A nanobody against ribosome-binding factor A

The surface covered by this nanobody lay on ribosome-binding factor A from Buchnera aphidicola subsp. Baizongia pistaciae. It took in the N-terminal tip, the helix that follows, and two strands joined by a loop.

Target sequence: MQKLNRSFKISNEIKKKISWIICYQLCDPRLFNILISVSSVNLSRDFSYAKIYVSILNNKNISFKEILTILQNSSKHIRYLLAKGIFLRIIPTLHFCHDSSYVNGTKITNLINNVLYNK

Starting nanobody: QVQLQESGGGLVQAGGSLRLSCTYSGQTFSRYDGGWFRQAPGKERETVATIDSDGSDIQYADAVKGRFTISRDNAKDTVYLEMNSLKPEDTAVYYCASQDPDSSYYDEINWGQGTQVTVSS

Predicted starting complex, target first:
Amino acid sequence: MQKLNRSFKISNEIKKKISWIICYQLCDPRLFNILISVSSVNLSRDFSYAKIYVSILNNKNISFKEILTILQNSSKHIRYLLAKGIFLRIIPTLHFCHDSSYVNGTKITNLINNVLYNK
Amino acid sequence: QVQLQESGGGLVQAGGSLRLSCTYSGQTFSRYDGGWFRQAPGKERETVATIDSDGSDIQYADAVKGRFTISRDNAKDTVYLEMNSLKPEDTAVYYCASQDPDSSYYDEINWGQGTQVTVSS
Repeated sequence: MQKLNRSFKISNEIKKKISWIICYQLCDPRLFNILISVSSVNLSRDFSYAKIYVSILNNKNISFKEILTILQNSSKHIRYLLAKGIFLRIIPTLHFCHDSSYVNGTKITNLINNVLYNK
Repeated sequence: QVQLQESGGGLVQAGGSLRLSCTYSGQTFSRYDGGWFRQAPGKERETVATIDSDGSDIQYADAVKGRFTISRDNAKDTVYLEMNSLKPEDTAVYYCASQDPDSSYYDEINWGQGTQVTVSS
């Protein structure tokens, strides 16, 4: 049984694809110049449902709650784009959540390094 | 629920050895699958080794097979990674991870904070 390894690989692939979609394909003007990072993905046991944990580094005049609402309202479109770019039997329904560990600053250095183009 | 703490990282010469430990706290550790993962600078996190809850199913990445040994001590709520014949390419932050194989709703992976391993030539 390779559940942990399989869960990691599927979650990581979904994480990469969702990050790409939010950054380059969603094109929502309310999110323009907002730095959104997908920190982790948790799948339901049957893979029908995924929690997408996000962190926001530079929310200009918009709250993280509003950003989550925009992402959640776009979730069907994001799921559609995900289905085009990933080979899975089941494409999960998406639920966007705030990553509170980044709010507490324990992982903010990793997000900054991932965003800084020279690192 | 489950909190993970890695220890044992550090700087070592090529060909050397290190032993990483991951101590679990919270609910009963013996239910959980465990694993070690690593992330080198500028690279994606990758699987190193996994071990199921009773220790009977152990798997290694090809790059570490024969050099690394994963083990667990459920009485101490601890998973170990014994790393031998270390190479500079093993340099990475090593993360401990756990998962409840019988979780009812989410296959949530719990991650430690990571411990740096640096192998100098």

All structures and changes in binding described here were computed, not measured. Residues are numbered sequentially along each chain, without an antibody scheme. Each trial edited the best design so far, called the parent.

The first trial made Q99→H and D107→H in the third binding loop, CDR3. The starting design had no reliable pose, so their original contacts were unknown. Should both edits be made, the prediction ran, recognition would deteriorate. The variant also lacked a reliable pose, leaving the loss unexplained.

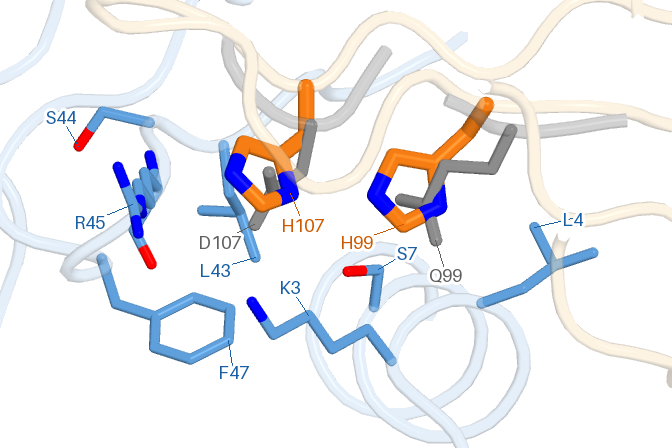
Q99→H and D107→H near target S7, L43 and R45, with old side chains gray, new ones orange and target residues blue. Only one of the repeated predictions is pictured each time, with dashes for its possible hydrogen bonds; the text follows the consensus of the predictions, so the two can differ.

The second trial made D107→V alone. Carrying it, the binder improved in predicted binding and became the parent. V107 formed a backbone-to-backbone hydrogen bond with target L43 and rested against target R45. Valine favors an extended backbone, which may have suited this strand-like pairing.

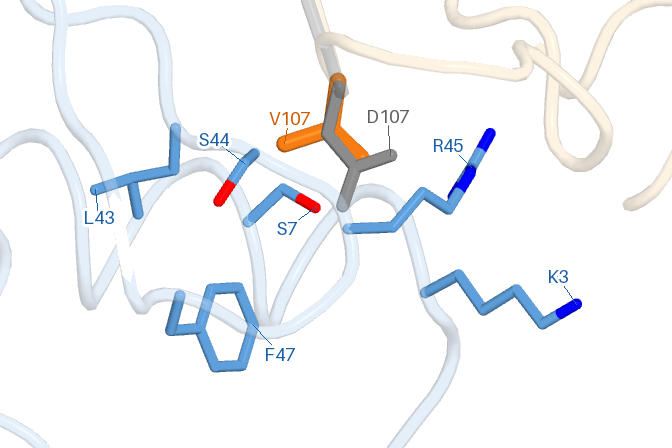
D107→V beside target L43, S44 and R45.

Next came Y105→I and V107→D. Y105 had paired backbones with target R45 and touched target Y49, while V107 had held target L43 and R45. The computed consequence was a large loss in binding. No dependable pose remained, plausibly because the helpful valine was gone.

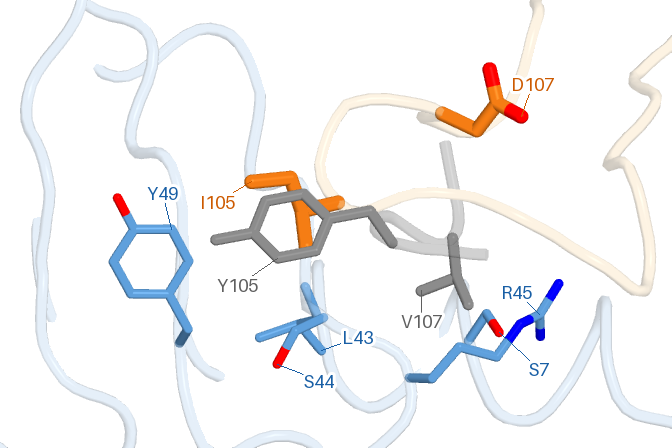
Y105→I and V107→D near target L43, R45 and Y49.

The fourth trial combined V107→E with S103→D, at a serine with a backbone hydrogen bond to target R45. The modelled variant seemed to bind less strongly than the parent. Its placement was uncertain, but a charge at 107 may have been a poor substitute for valine's packing.

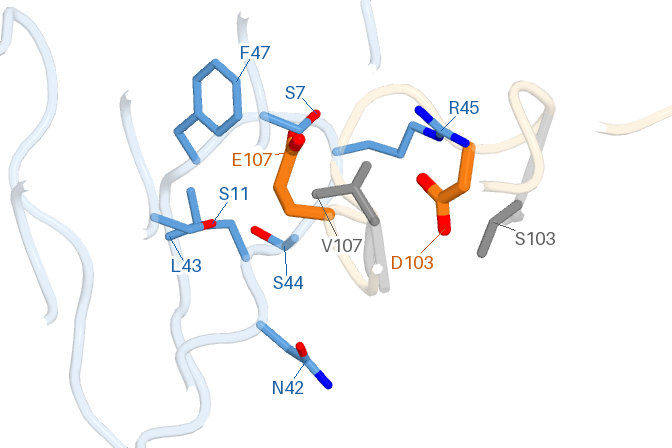
S103→D and V107→E near target L43 and R45.

G34→R and D57→S replaced a glycine that grazed target L4 and an aspartate with a backbone hydrogen bond to target Q2. With these edits, recognition was expected to deteriorate sharply. No clear pose emerged, perhaps because arginine needed more room than was available.

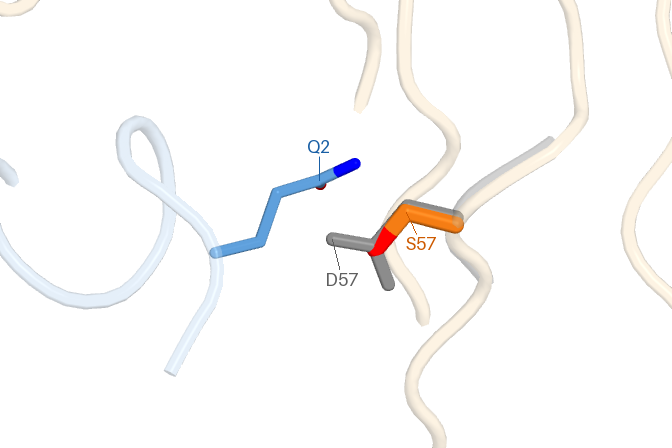
D57→S beside target Q2.

The sixth trial made Y106→M and I109→T. Y106 had lain across target N42, L43, S44, Y49 and K51, and I109 against target L4, S7 and F8. Carrying both edits, the binder was greatly impaired in predicted binding. It had no settled pose, and the smaller, more polar threonine may have covered the helix's hydrophobic patch poorly.

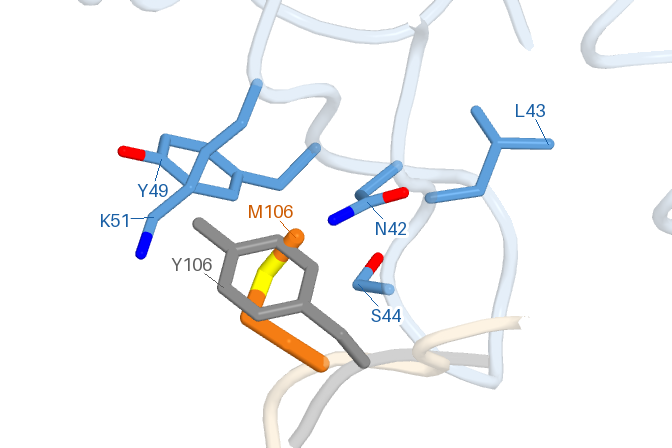
Y106→M among target N42, Y49 and K51.

Q99→E and Y106→Q changed that same tyrosine and a glutamine that touched target L4 and hydrogen-bonded to its backbone and to target S7. The predicted effect on complex formation was a loss. The pose was unreliable, possibly because a polar amide could not replace the ring's packing.

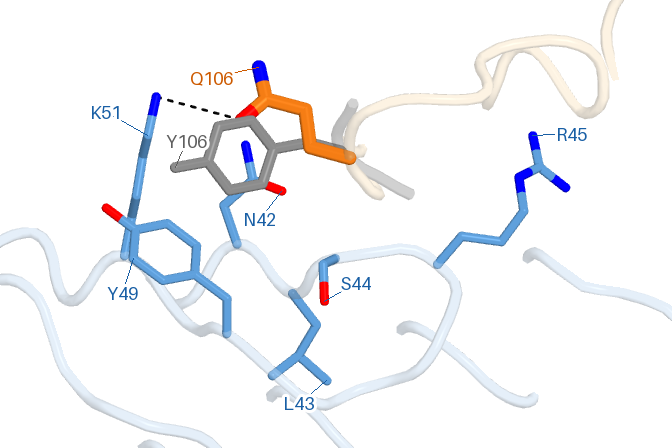
Y106→Q among target N42, S44 and Y49.

The eighth trial revisited those two residues with Q99→E and Y106→L. This variant appeared in the prediction to bind more strongly than the parent, and replaced it. E99 retained contact with target L4 and S7 and added a salt bridge to target R45, while L106 kept all the tyrosine's partners. Only position 106 differed from the previous variant, so leucine evidently suited it better than glutamine.

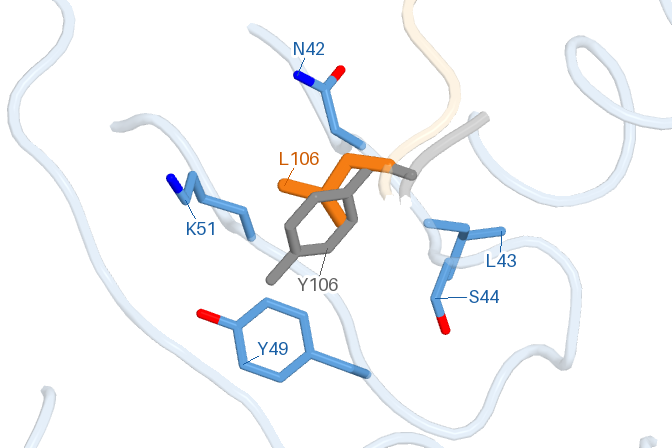
Y106→L among target L43, Y49 and K51.

G35→L and L106→I altered a glycine that brushed target L4 and the leucine lying across the target's strands. Should both be made, recognition was predicted to fall steeply. The variant could not be placed reliably, and either bulk at 35 or altered branching at 106 might have been responsible.

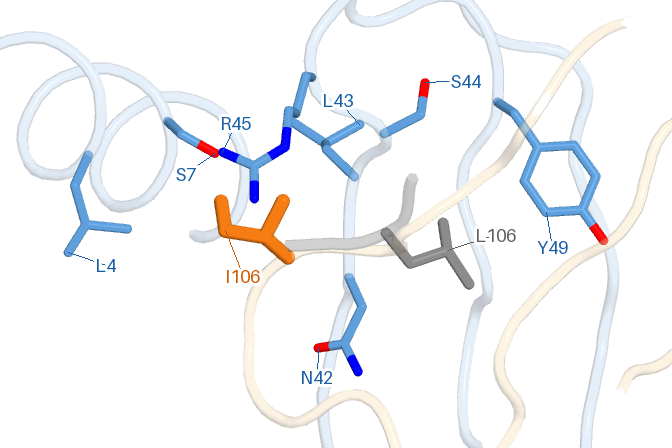
L106→I near target N42, L43 and Y49.

The tenth trial changed only that glycine beside target L4, with G35→F. Carrying it, the binder was much weaker than the parent in computed binding. Its pose became uncertain, suggesting that position 35 had little room for a large side chain.

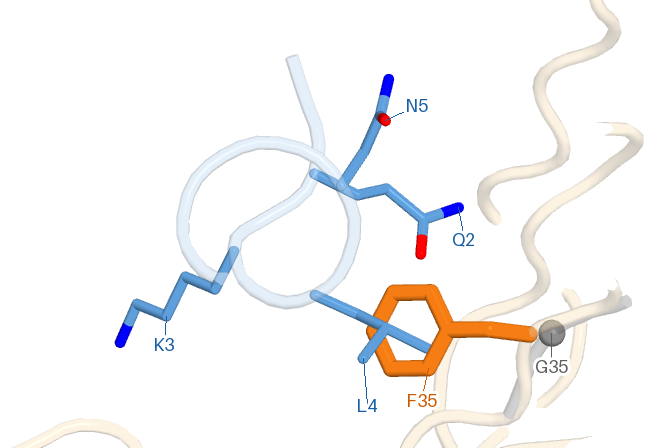
G35→F near target L4 and N5.

Y105→I and V107→D were then tried on this parent, where the old residues paired backbones with target R45 and L43, respectively. The modelled consequence was again a large loss. No trustworthy pose survived, consistent with a continuing need for valine at 107.

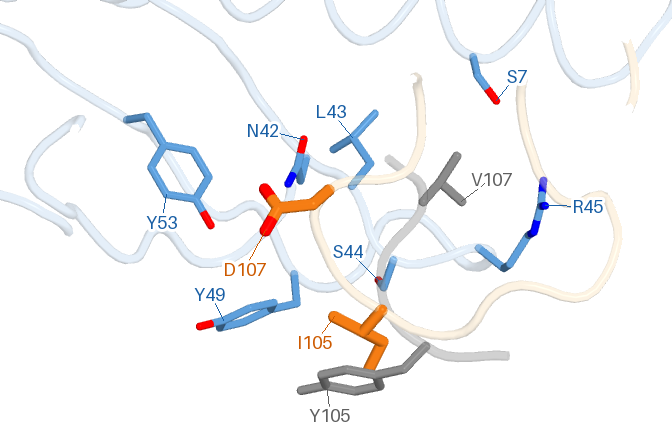
Y105→I and V107→D near target L43, S44 and R45.

The twelfth trial coupled V107→N, beside target L43, with I58→L, at a residue that scarcely reached target Q2. The computed variant seemed to bind far less strongly than the parent. Its placement was unclear, hinting that even an uncharged polar residue served poorly at 107.

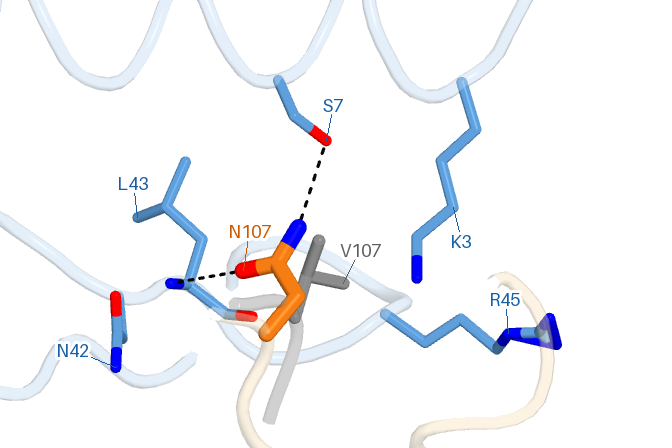
V107→N beside target N42, L43 and R45.

T50→H and D100→L changed residues with backbone hydrogen bonds to target Q2 and R45, respectively; T50 also pressed against its partner. With these edits, recognition was expected to worsen greatly. There was no firm pose to show which edit mattered.

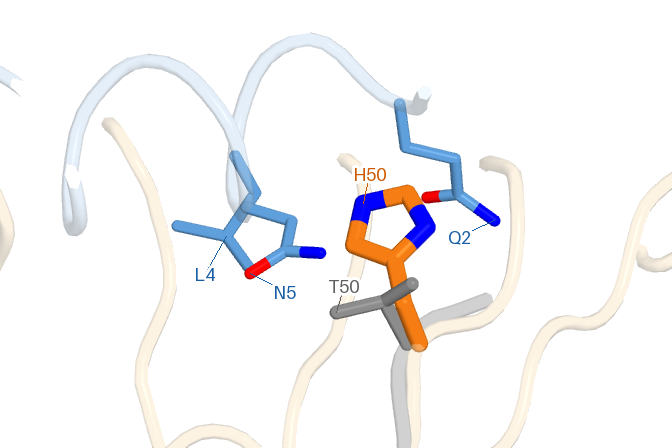
T50→H near target Q2, L4 and N5.

The fourteenth trial made I109→S, at the contact with target L4, S7 and F8. Bearing serine, the binder was severely impaired in predicted binding. It lost its defined pose, probably because a small polar group could not replace isoleucine's hydrophobic surface.

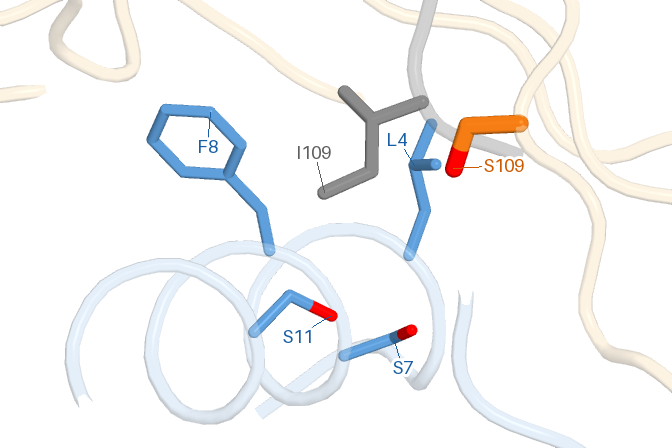
I109→S facing target L4, S7 and F8.

E99→Q and L106→F changed the salt-bridge partner of target R45 and the leucine on the target's strands. The computed result was a loss in binding. F106 kept the same neighbors, while Q99 regained its hydrogen bond to the backbone of target L4. The missing salt bridge was a plausible cause, although the ring may have contributed.

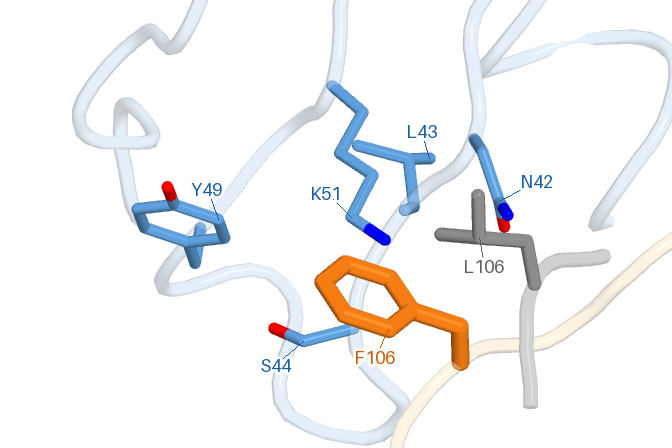
L106→F among target N42, Y49 and K51.

The sixteenth trial made I51→L and S104→V. I51 had only skimmed target Q2, and S104 had no lasting contact. The modelled variant seemed to bind more strongly and became the parent. L51 made a backbone hydrogen bond to target Q2, and V104 paired backbones with target R45. Binder D33 and D52 gained hydrogen bonds to target Q2 as D57 lost one, suggesting that the loops had resettled.

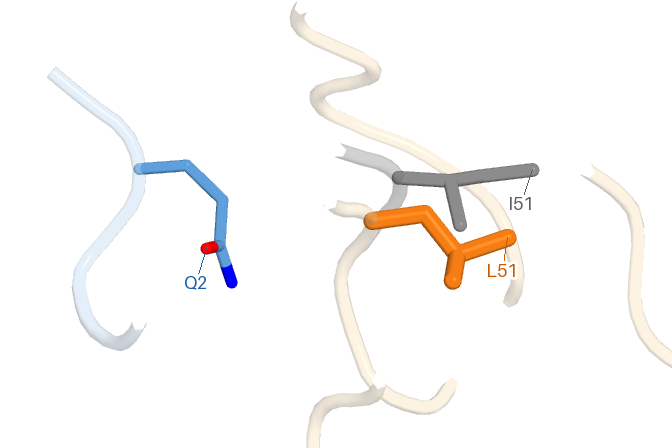
I51→L beside target Q2.

Y105→G and E108→I replaced a tyrosine that by then only grazed target L43, S44 and R45, and a glutamate that hardly met target N42. With both made, recognition was predicted to improve, and they were carried forward. I108 packed against target N42, G105 remained peripheral, and binder S103 traded its backbone hydrogen bond with target R45 for a side-chain one. Added packing or a more flexible turn could have helped.

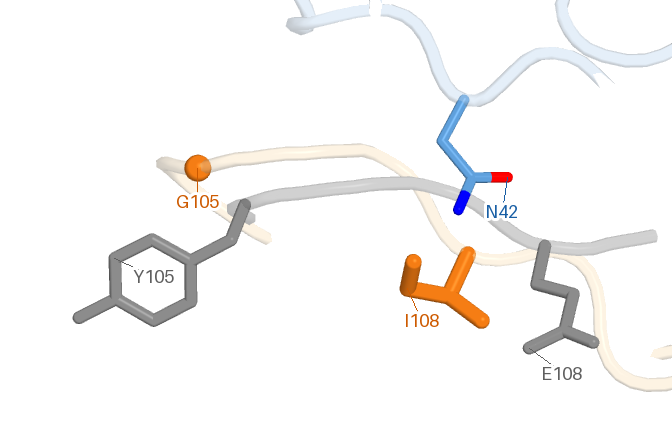
Y105→G and E108→I with target N42.

The eighteenth trial made G34→L, at the fringe of target L4, and I109→Y, against target L4, S7 and F8. Carrying these, the binder fell far below the parent in predicted binding. No convincing pose remained, and either larger side chain may have crowded its site.

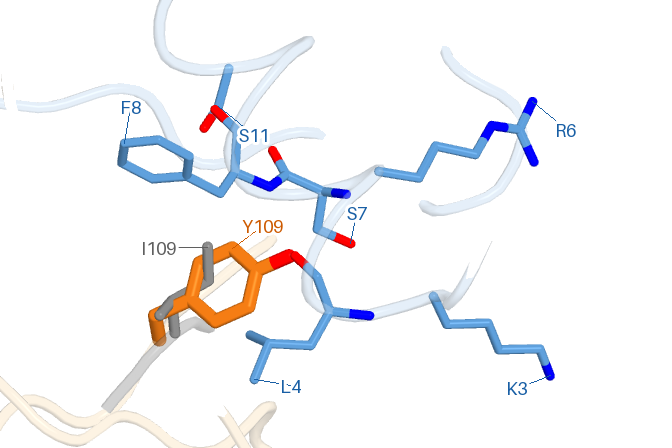
I109→Y facing target L4, S7 and F8.

L51→F and I108→L changed a leucine by then in light contact with target Q2 and the isoleucine against target N42. The predicted consequence was a large loss. Both contacts persisted, but binder D33 lost its hydrogen bond to target Q2, and binder T50 and D57 lost packing against target L4 and Q2, respectively. Phenylalanine may have displaced its neighbors.

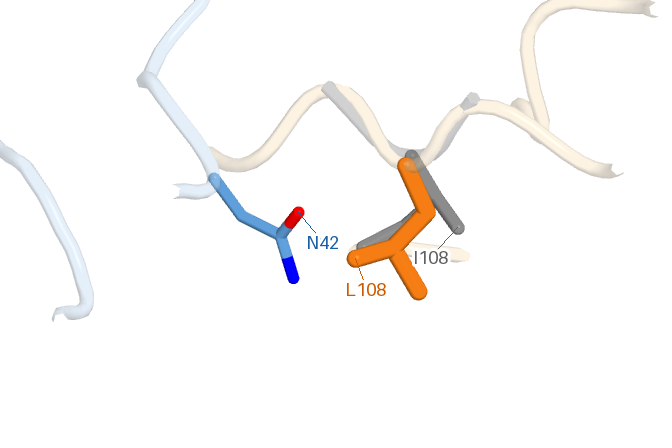
I108→L beside target N42.

The best design came from the seventeenth trial and carried I51→L, Q99→E, S104→V, Y105→G, Y106→L, D107→V and E108→I. Its predicted binding was far better than the starting design's, with moderate confidence in the interface.

Final nanobody: QVQLQESGGGLVQAGGSLRLSCTYSGQTFSRYDGGWFRQAPGKERETVATLDSDGSDIQYADAVKGRFTISRDNAKDTVYLEMNSLKPEDTAVYYCASEDPDSVGLVIINWGQGTQVTVSS

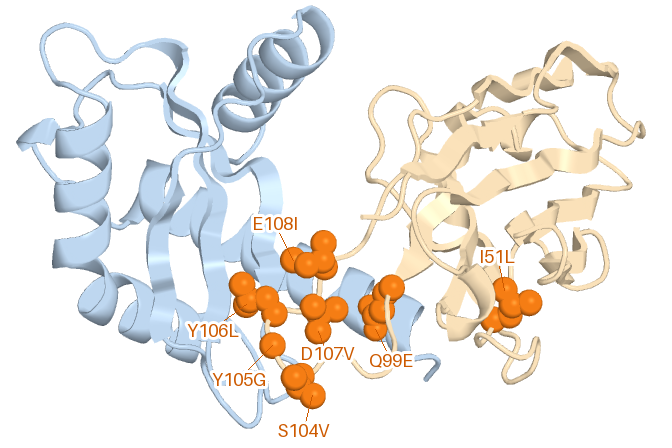
The final complex, with the target pale blue, the binder pale orange and side chains that differ from the start as orange spheres.

Against this target, the predictions favored an aliphatic stretch in CDR3: L106 across the strands, V107 pairing backbones with target L43, I108 on target N42, and I109 on target L4 and F8, supported by the binder's framework residues F37 and W111. Around it they favored polar partners, with E99 meeting the charge of target R45, and D33, T50 and D52 hydrogen-bonding to target Q2. They disfavored bulk at binder position 35, aspartate at 107 and serine at 109, each shown by a single edit. Paired edits argued, less directly, for keeping position 34 small and avoiding other polar residues at 107, glutamine at 106, and aromatic rings at 51 and 109.